# Reshaping a nanobody interface on a Roadblock/LAMTOR2 domain

The starting design is a 123-residue nanobody modelled against a Roadblock/LAMTOR2 domain-containing protein from Geobacteraceae. Structures and effects on binding are all computed predictions, not measurements. Residues are numbered sequentially along each chain.

Target: MPFKRILTELVDAVPGATGAILVDWEGEAVEQFCHFDEFEMKVIGAHKGIILTRLRELHDGLQLGELEDFMITAGNQKHLVAPVGPEYFLVMTMERSALSGLAQRMARLAVDQLKKEIC

Starting nanobody: QVQLQESGGGLVQAGGSLRLSCTTSGLTSNLLYMSWFRQAPGEEREFVGAIFIADDGTDYADSVKGRFTISRDNAKNTFYLQMNSLKTEDTAVYYCAALIRLSSSSFTGKKYWGQGTQVTVSS

The two are predicted to dock like this:
């Protein structure tokens, strides 16, 4: 079961990261790792899935290529959301002070690894 | 064996400039990023910035953006931190750190640290 290892390695590789979750297209957690309440991580994952679904619909209409990721900054937290193939997505949570560019690059590597495991 | 050694620290007046070096040995083609951290006495270690090997992109903490620049010289196996417009709050021990991928089945790996070099900025 490599999903937990991949998520754990991602969080460990990004200073200020607090958690990561792999979510399916229905909003259900496939796997997660976080330094805070696990139920809260699942809620974050589901809410970001709703946002991603809506954003993809609007973005597809613009013909600008595939959506790779987006980041939401609010209060003391940042949440990075990235599709993992057509049916899954990754959410990584982090402190506001985390480096967004580092997070984005490491998340892209994690997405590539997760895709290999999903088939 | 991976080894990192910082150099170039010292005493500098506020507003001045200093260039730190991180000389590397034993690095492999699996290096993902090289980064700089700093730690002042009694404080937690703070991330300063990173350079990504795949695209040479850089990213910086807000406190140093516009003043600090990370670069590398592959011929010398050396990474640099150019620090300009130094402030007294930049006083710290500066460390370089490398994240090296250990296997094809892991996208991250082991982080290796240098010994640190002291930077002191006087007013």
């Amino acid at each position: 079961m490599p999903f937990k290892r991949i998520l754990t390695e991602l969080v460990d590789a990004v200073p200020g990261a607090t958690g990561a979750i792999l979510v399916d297209w229905e909003g259900e957690a496939v796997e997660q790792f976080c330094h805070f309440d696990e139920f809260e991580m699942k809620v974050i994952g589901a809410h970001k899935g709703i946002i991603l679904t809506r954003l993809r619909e609007l973005h597809d209409g613009l013909q600008l290529g595939e959506l790779e990721d987006f980041m939401i900054t609010a209060g003391n937290q940042k949440h990075l959301v990235a599709p993992v193939g057509p049916e899954y997505f990754l959410v990584m949570t982090m402190e506001r002070s985390a480096l967004s560019g580092l997070a984005q690059r490491m998340a892209r590597l994690a997405v590539d690894q997760l895709k290999k495991e999903i088939c | 064996q991976v080894q990192l050694q910082e150099s170039g620290g010292g005493l500098v007046q506020a507003g001045g400039s200093l260039r730190l070096s991180c000389t590397t040995s034993g690095l492999t083609s699996n290096l993902l990023y090289m980064s700089w951290f700093r730690q002042a006495p009694g404080e937690e270690r703070e991330f300063v910035g990173a350079i990504f090997i795949a695209d040479d992109g850089t990213d910086y903490a807000d406190s140093v953006k516009g003043r600090f620049t990370i670069s590398r010289d592959n011929a010398k196996n050396t990474f640099y931190l150019q620090m300009n417009s130094l402030k007294t709050e930049d006083t710290a021990v500066y460390y370089c750190a490398a994240l090296i991928r250990l296997s094809s089945s892991s996208f991250t790996g082991k982080k290796y640290w240098g010994q640190g070099t002291q930077v002191t900025v006087s007013s």

The nanobody sits across two target helices and the adjoining loops. In CDR3, F107 lies against target E9, L10, M106, L109 and A110, while S106 and T108 hydrogen-bond to target E9. Y33 in CDR1 hydrogen-bonds to the target's A13 backbone. In CDR2, F52 covers target L102 and R105, D55 forms a salt bridge with that arginine, and D59 binds the target's backbone at G101 and L102. Framework residues F37 and F47 meet target P15.

Each variant is compared with the parent sequence, the best design up to that point. Substitutions are always in the nanobody.

## CDR3 beside target E9

Together, T108S and G109F are expected to enhance affinity greatly. Position 108 gives up its hydrogen bond to target E9, but where glycine made no lasting contact, F109 bonds to E9 through its backbone and rests against target A13 and M106. Filling this nonpolar patch probably helps, although the substitutions are not tested separately. Both enter the parent sequence.

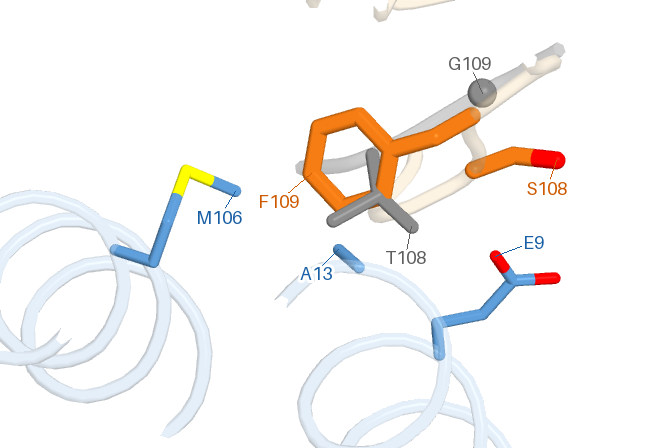
T108S and G109F beside target E9, A13 and M106, with old side chains gray, new ones orange and target residues blue. These views use one predicted model apiece and draw its polar contacts as dashes; only those that persist from model to model count as bonds in the text.

## CDR1 and CDR2 around target L102 and R105

The pair A50L and G57S is expected to hurt. L50 reaches target L99 and L102, and S57 hydrogen-bonds to target R105. However, nanobody L32, Y33 and F47 each lose a hydrophobic contact, suggesting that the additions displace an existing fit.

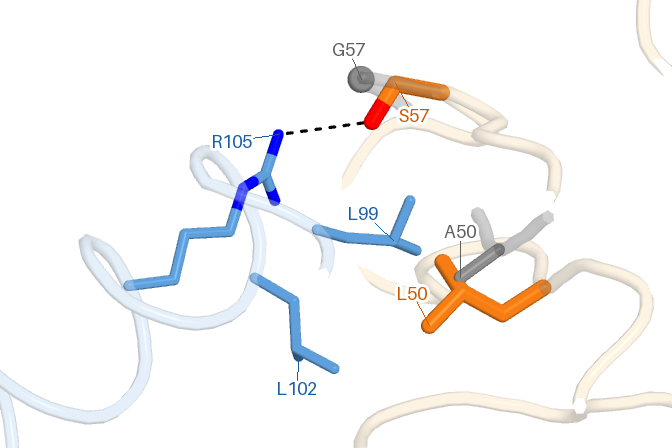
A50L and G57S with target L99, L102 and R105.

Combining L32E with F52L is computed to be unfavorable. E32 trades contact with target M106 and L109 for a salt bridge to target R105, while nanobody D55 loses its own bridge to that residue. L52 keeps the phenylalanine's partners. The new ion pair may simply replace the old one at the cost of hydrophobic contact.

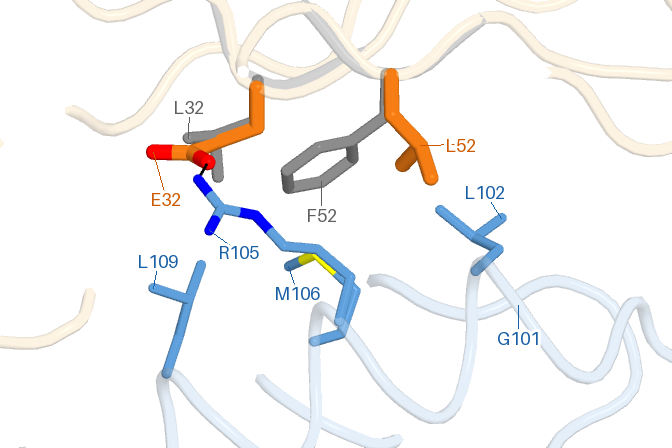
F52L and L32E with target G101, L102, R105, M106 and L109.

A variant carrying L32F, D59M and S105K is expected to reduce affinity sharply. In the parent sequence, L32 touches target M106 and L109, D59 bonds to the target's G101 backbone, and S105 only grazes target Q113. The variant cannot be placed reliably on the target, so contacts cannot identify the cause.

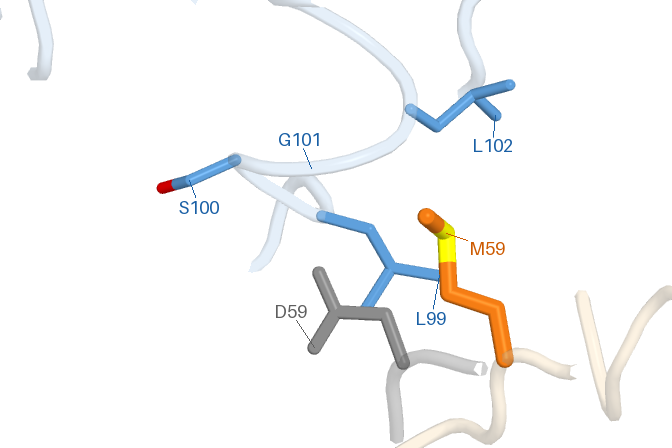
D59M with target L99, S100, G101 and L102.

On its own, F52V is expected to hurt badly. Valine still meets target R105 but no longer reaches target L102. Nanobody F47 also loses L102, and D59 loses its bond to target G101. The larger side chain appears to support the fit of its neighbors.

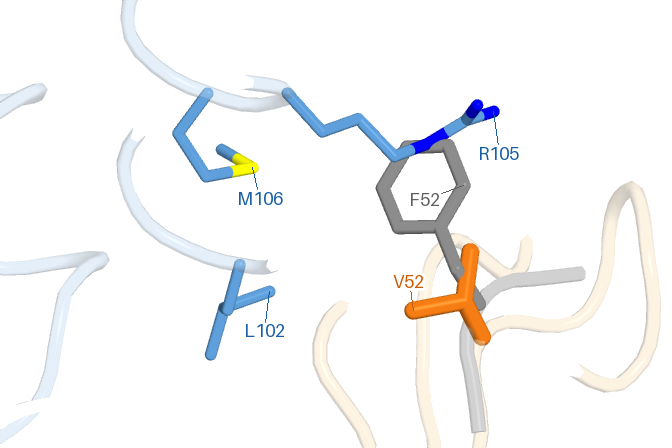
F52V with target L102, R105 and M106.

Y33I is computed to be unfavorable. Isoleucine retains target M106 but loses target L102 and cannot donate tyrosine's hydrogen bond to the target's A13 backbone. Nanobody F109 also loses contacts. Position 33 seems to need both reach and a hydrogen-bond donor.

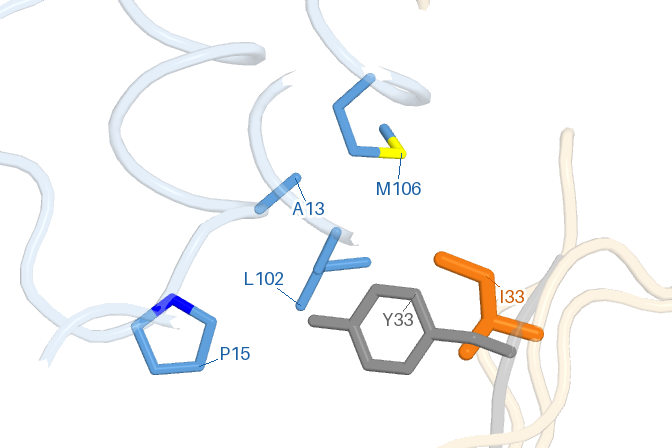
Y33I with target A13, P15, L102 and M106.

## The surface between and along the helices

L99D, in CDR3, is expected to reduce affinity severely. The leucine lies against target A13 and M106, whereas the aspartate variant has no dependable modelled placement. A likely reason is the cost of burying a charge against nonpolar side chains.

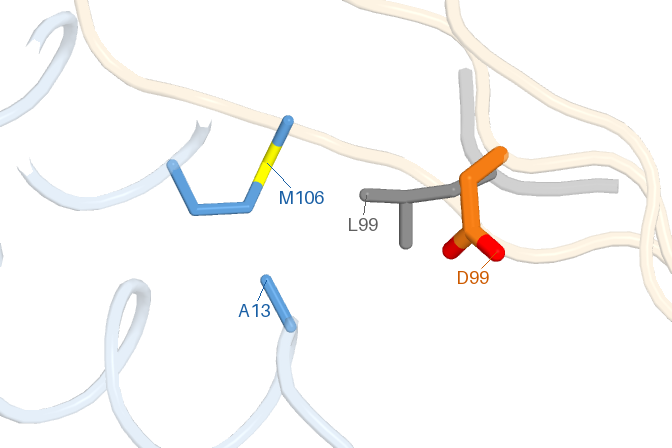
L99D with target A13 and M106.

Y33W, G57R and F107W together are expected to leave affinity about the same. W33 preserves the bond to target A13, and W107 keeps the phenylalanine's contacts while bonding to the target's I6 backbone. R57, however, brings a positive charge near target R105. Gains and costs may cancel, and the parent sequence stays.

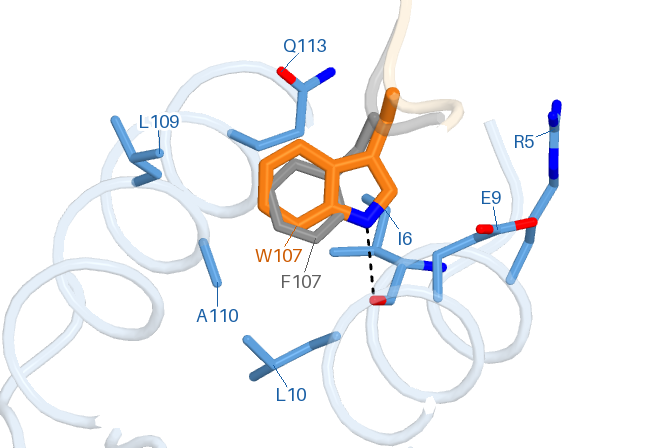
F107W with target R5, I6, E9, L10, L109, A110 and Q113.

K111R is expected to help. Lysine only brushes target D12 and P15, while arginine hydrogen-bonds to the target's backbone at D12 and A13. Its guanidinium group plausibly suits the carbonyls exposed at the end of this helix. The substitution is carried forward.

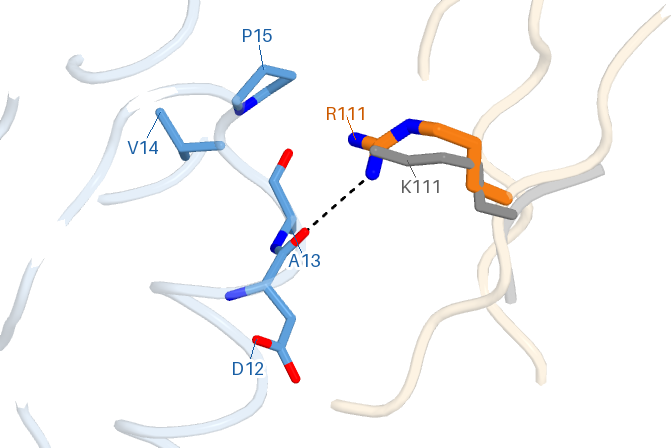
K111R with target D12, A13, V14 and P15.

The combination of L32I, T58A and S108R is computed to be favorable. I32 keeps target M106 and L109, and position 58 has no stable contact before or after. R108 extends along target R5 and E9, despite sharing R5's charge. Nanobody A50 and D55 also gain contact with target L102 and R105, respectively. No single substitution can be credited, and all three join the parent sequence.

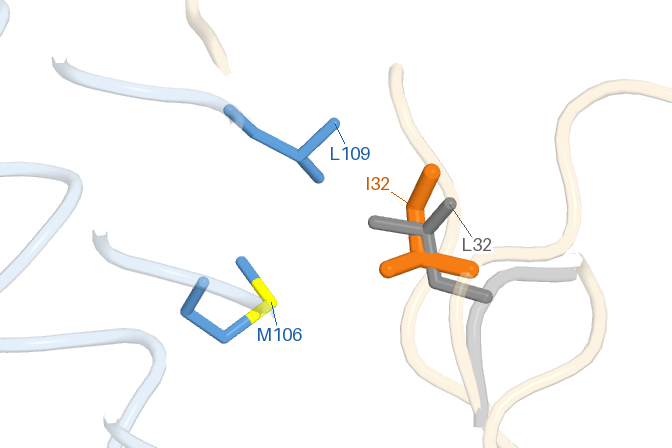
L32I with target M106 and L109.

With G57D, R101H and F107S, affinity is expected to fall steeply. D57 gains a salt bridge to target R105, but H101 loses the arginine's hydrogen bond to target Q113. S107 touches only Q113, abandoning target I6, E9, L10, L109 and A110. Emptying that largely hydrophobic site probably contributes to the loss.

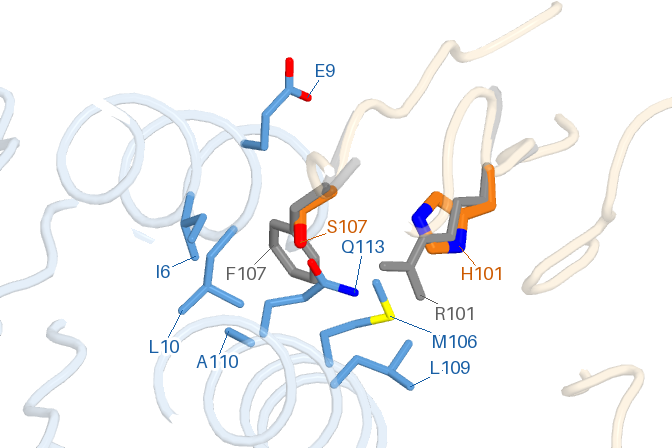
F107S and R101H with target I6, E9, L10, M106, L109, A110 and Q113.

## Contacts with the target backbone

I32L, Y33F and R108T are jointly computed to be strongly unfavorable. L32 keeps the same partners, while T108 largely withdraws from target R5 and E9. F33 retains target L102 and M106 but lacks the hydroxyl that bonds to target A13. This fits a need for a donor at position 33, though the other substitutions may share responsibility.

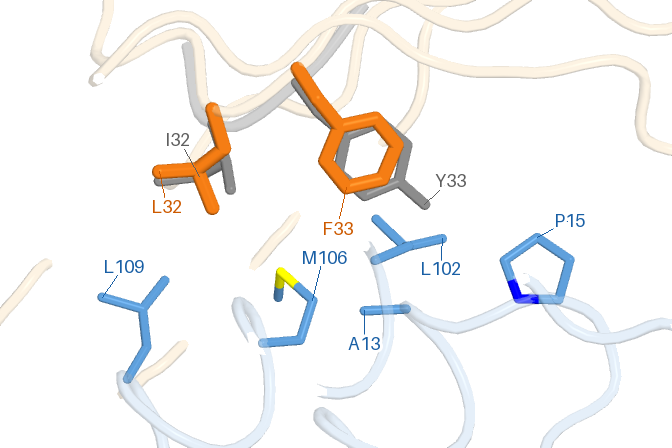
Y33F and I32L with target A13, P15, L102, M106 and L109.

Pairing D59I with S105Q is expected to hurt. Isoleucine remains against the target but loses the aspartate's bonds to the backbone of target S100, G101 and L102. Nanobody position 105 makes no lasting contact either way. The likelier cause is the missing carboxylate, a natural partner for exposed amides at the start of a helix.

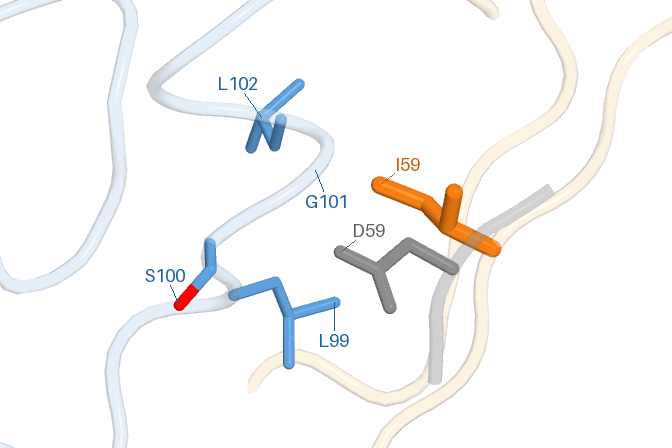
D59I with target L99, S100, G101 and L102.

## The aromatic contacts and their neighbors

Y33S, F52A and F107Y together are expected to reduce affinity greatly, and the variant has no trustworthy modelled placement. It removes the rings that meet target L102 and M106 (Y33) and target R105 and L109 (F52), and adds a hydroxyl near target L10. The individual effects cannot be separated.

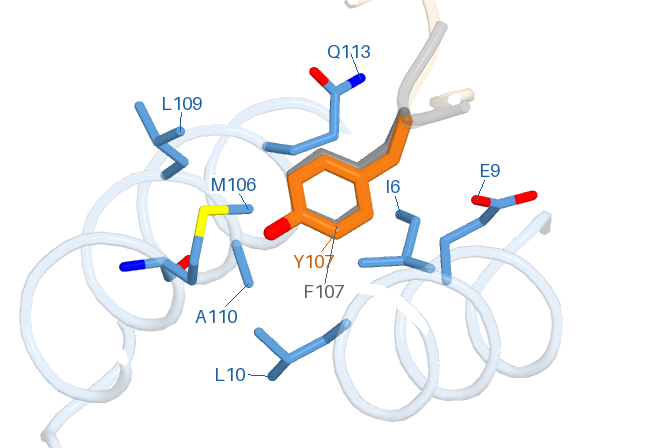
F107Y with target I6, E9, L10, M106, L109, A110 and Q113, with the variant superimposed on the parent sequence's pose.

D59N with F107Y is computed to be highly unfavorable. N59 keeps the backbone bond to target L102 but loses those to target S100 and G101. Y107 retains the ring's contacts and adds a bond to the target's M106 backbone. Weaker bonding at position 59 or a poorly accommodated hydroxyl could contribute, but the contacts do not fully explain so large a loss.

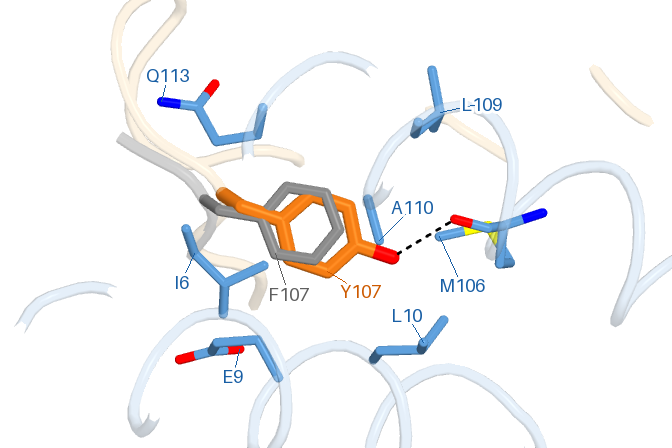
F107Y with target I6, E9, L10, M106, L109, A110 and Q113.

F109L is expected to make little difference. Leucine stays against target E9 but loses the backbone bond to it, along with contact with target A13 and M106. The contacts do not explain this tolerance, but a ring appears unnecessary here. The parent sequence keeps F109.

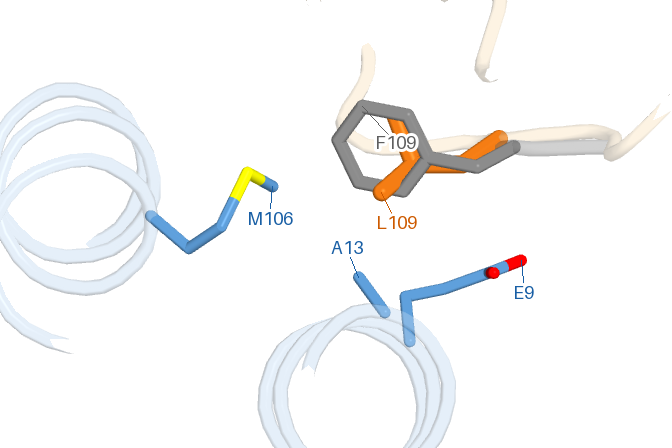
F109L with target E9, A13 and M106.

## The resulting interface

The best design overall carries L32I, T58A, T108R (by way of serine), G109F and K111R. Its interface is modelled with confidence, and it is expected to bind far better than the starting design.

Final nanobody: QVQLQESGGGLVQAGGSLRLSCTTSGLTSNLIYMSWFRQAPGEEREFVGAIFIADDGADYADSVKGRFTISRDNAKNTFYLQMNSLKTEDTAVYYCAALIRLSSSSFRFKRYWGQGTQVTVSS

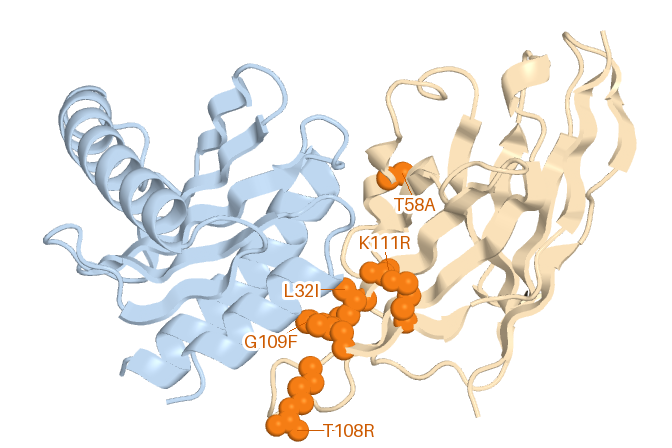
The final complex, with the target pale blue, the nanobody pale orange and side chains that differ from the start as orange spheres.

The predictions favor hydrophobic coverage of this target's two helices. On the nanobody, that means phenylalanine or perhaps tryptophan at 107, leucine at 99, phenylalanine at 52, an aliphatic residue at 32 and a bulky nonpolar one at 109.

They also favor polar groups that meet the target's backbone: an aromatic donor at 33 for target A13, aspartate at 59 for target S100 through L102, and arginine at 111 near target D12. The best design also keeps D55 paired with target R105 and R101 with target Q113, and lays R108 along target E9.

The predictions argue against shrinking the side chains at 33, 52 or 107, placing a charge at 99, or replacing D59, although the changes at 59 and 107 appear only in combinations. No variant that adds a hydrogen bond or salt bridge to target R105 is expected to help, so a new contact is best weighed against those lost around it.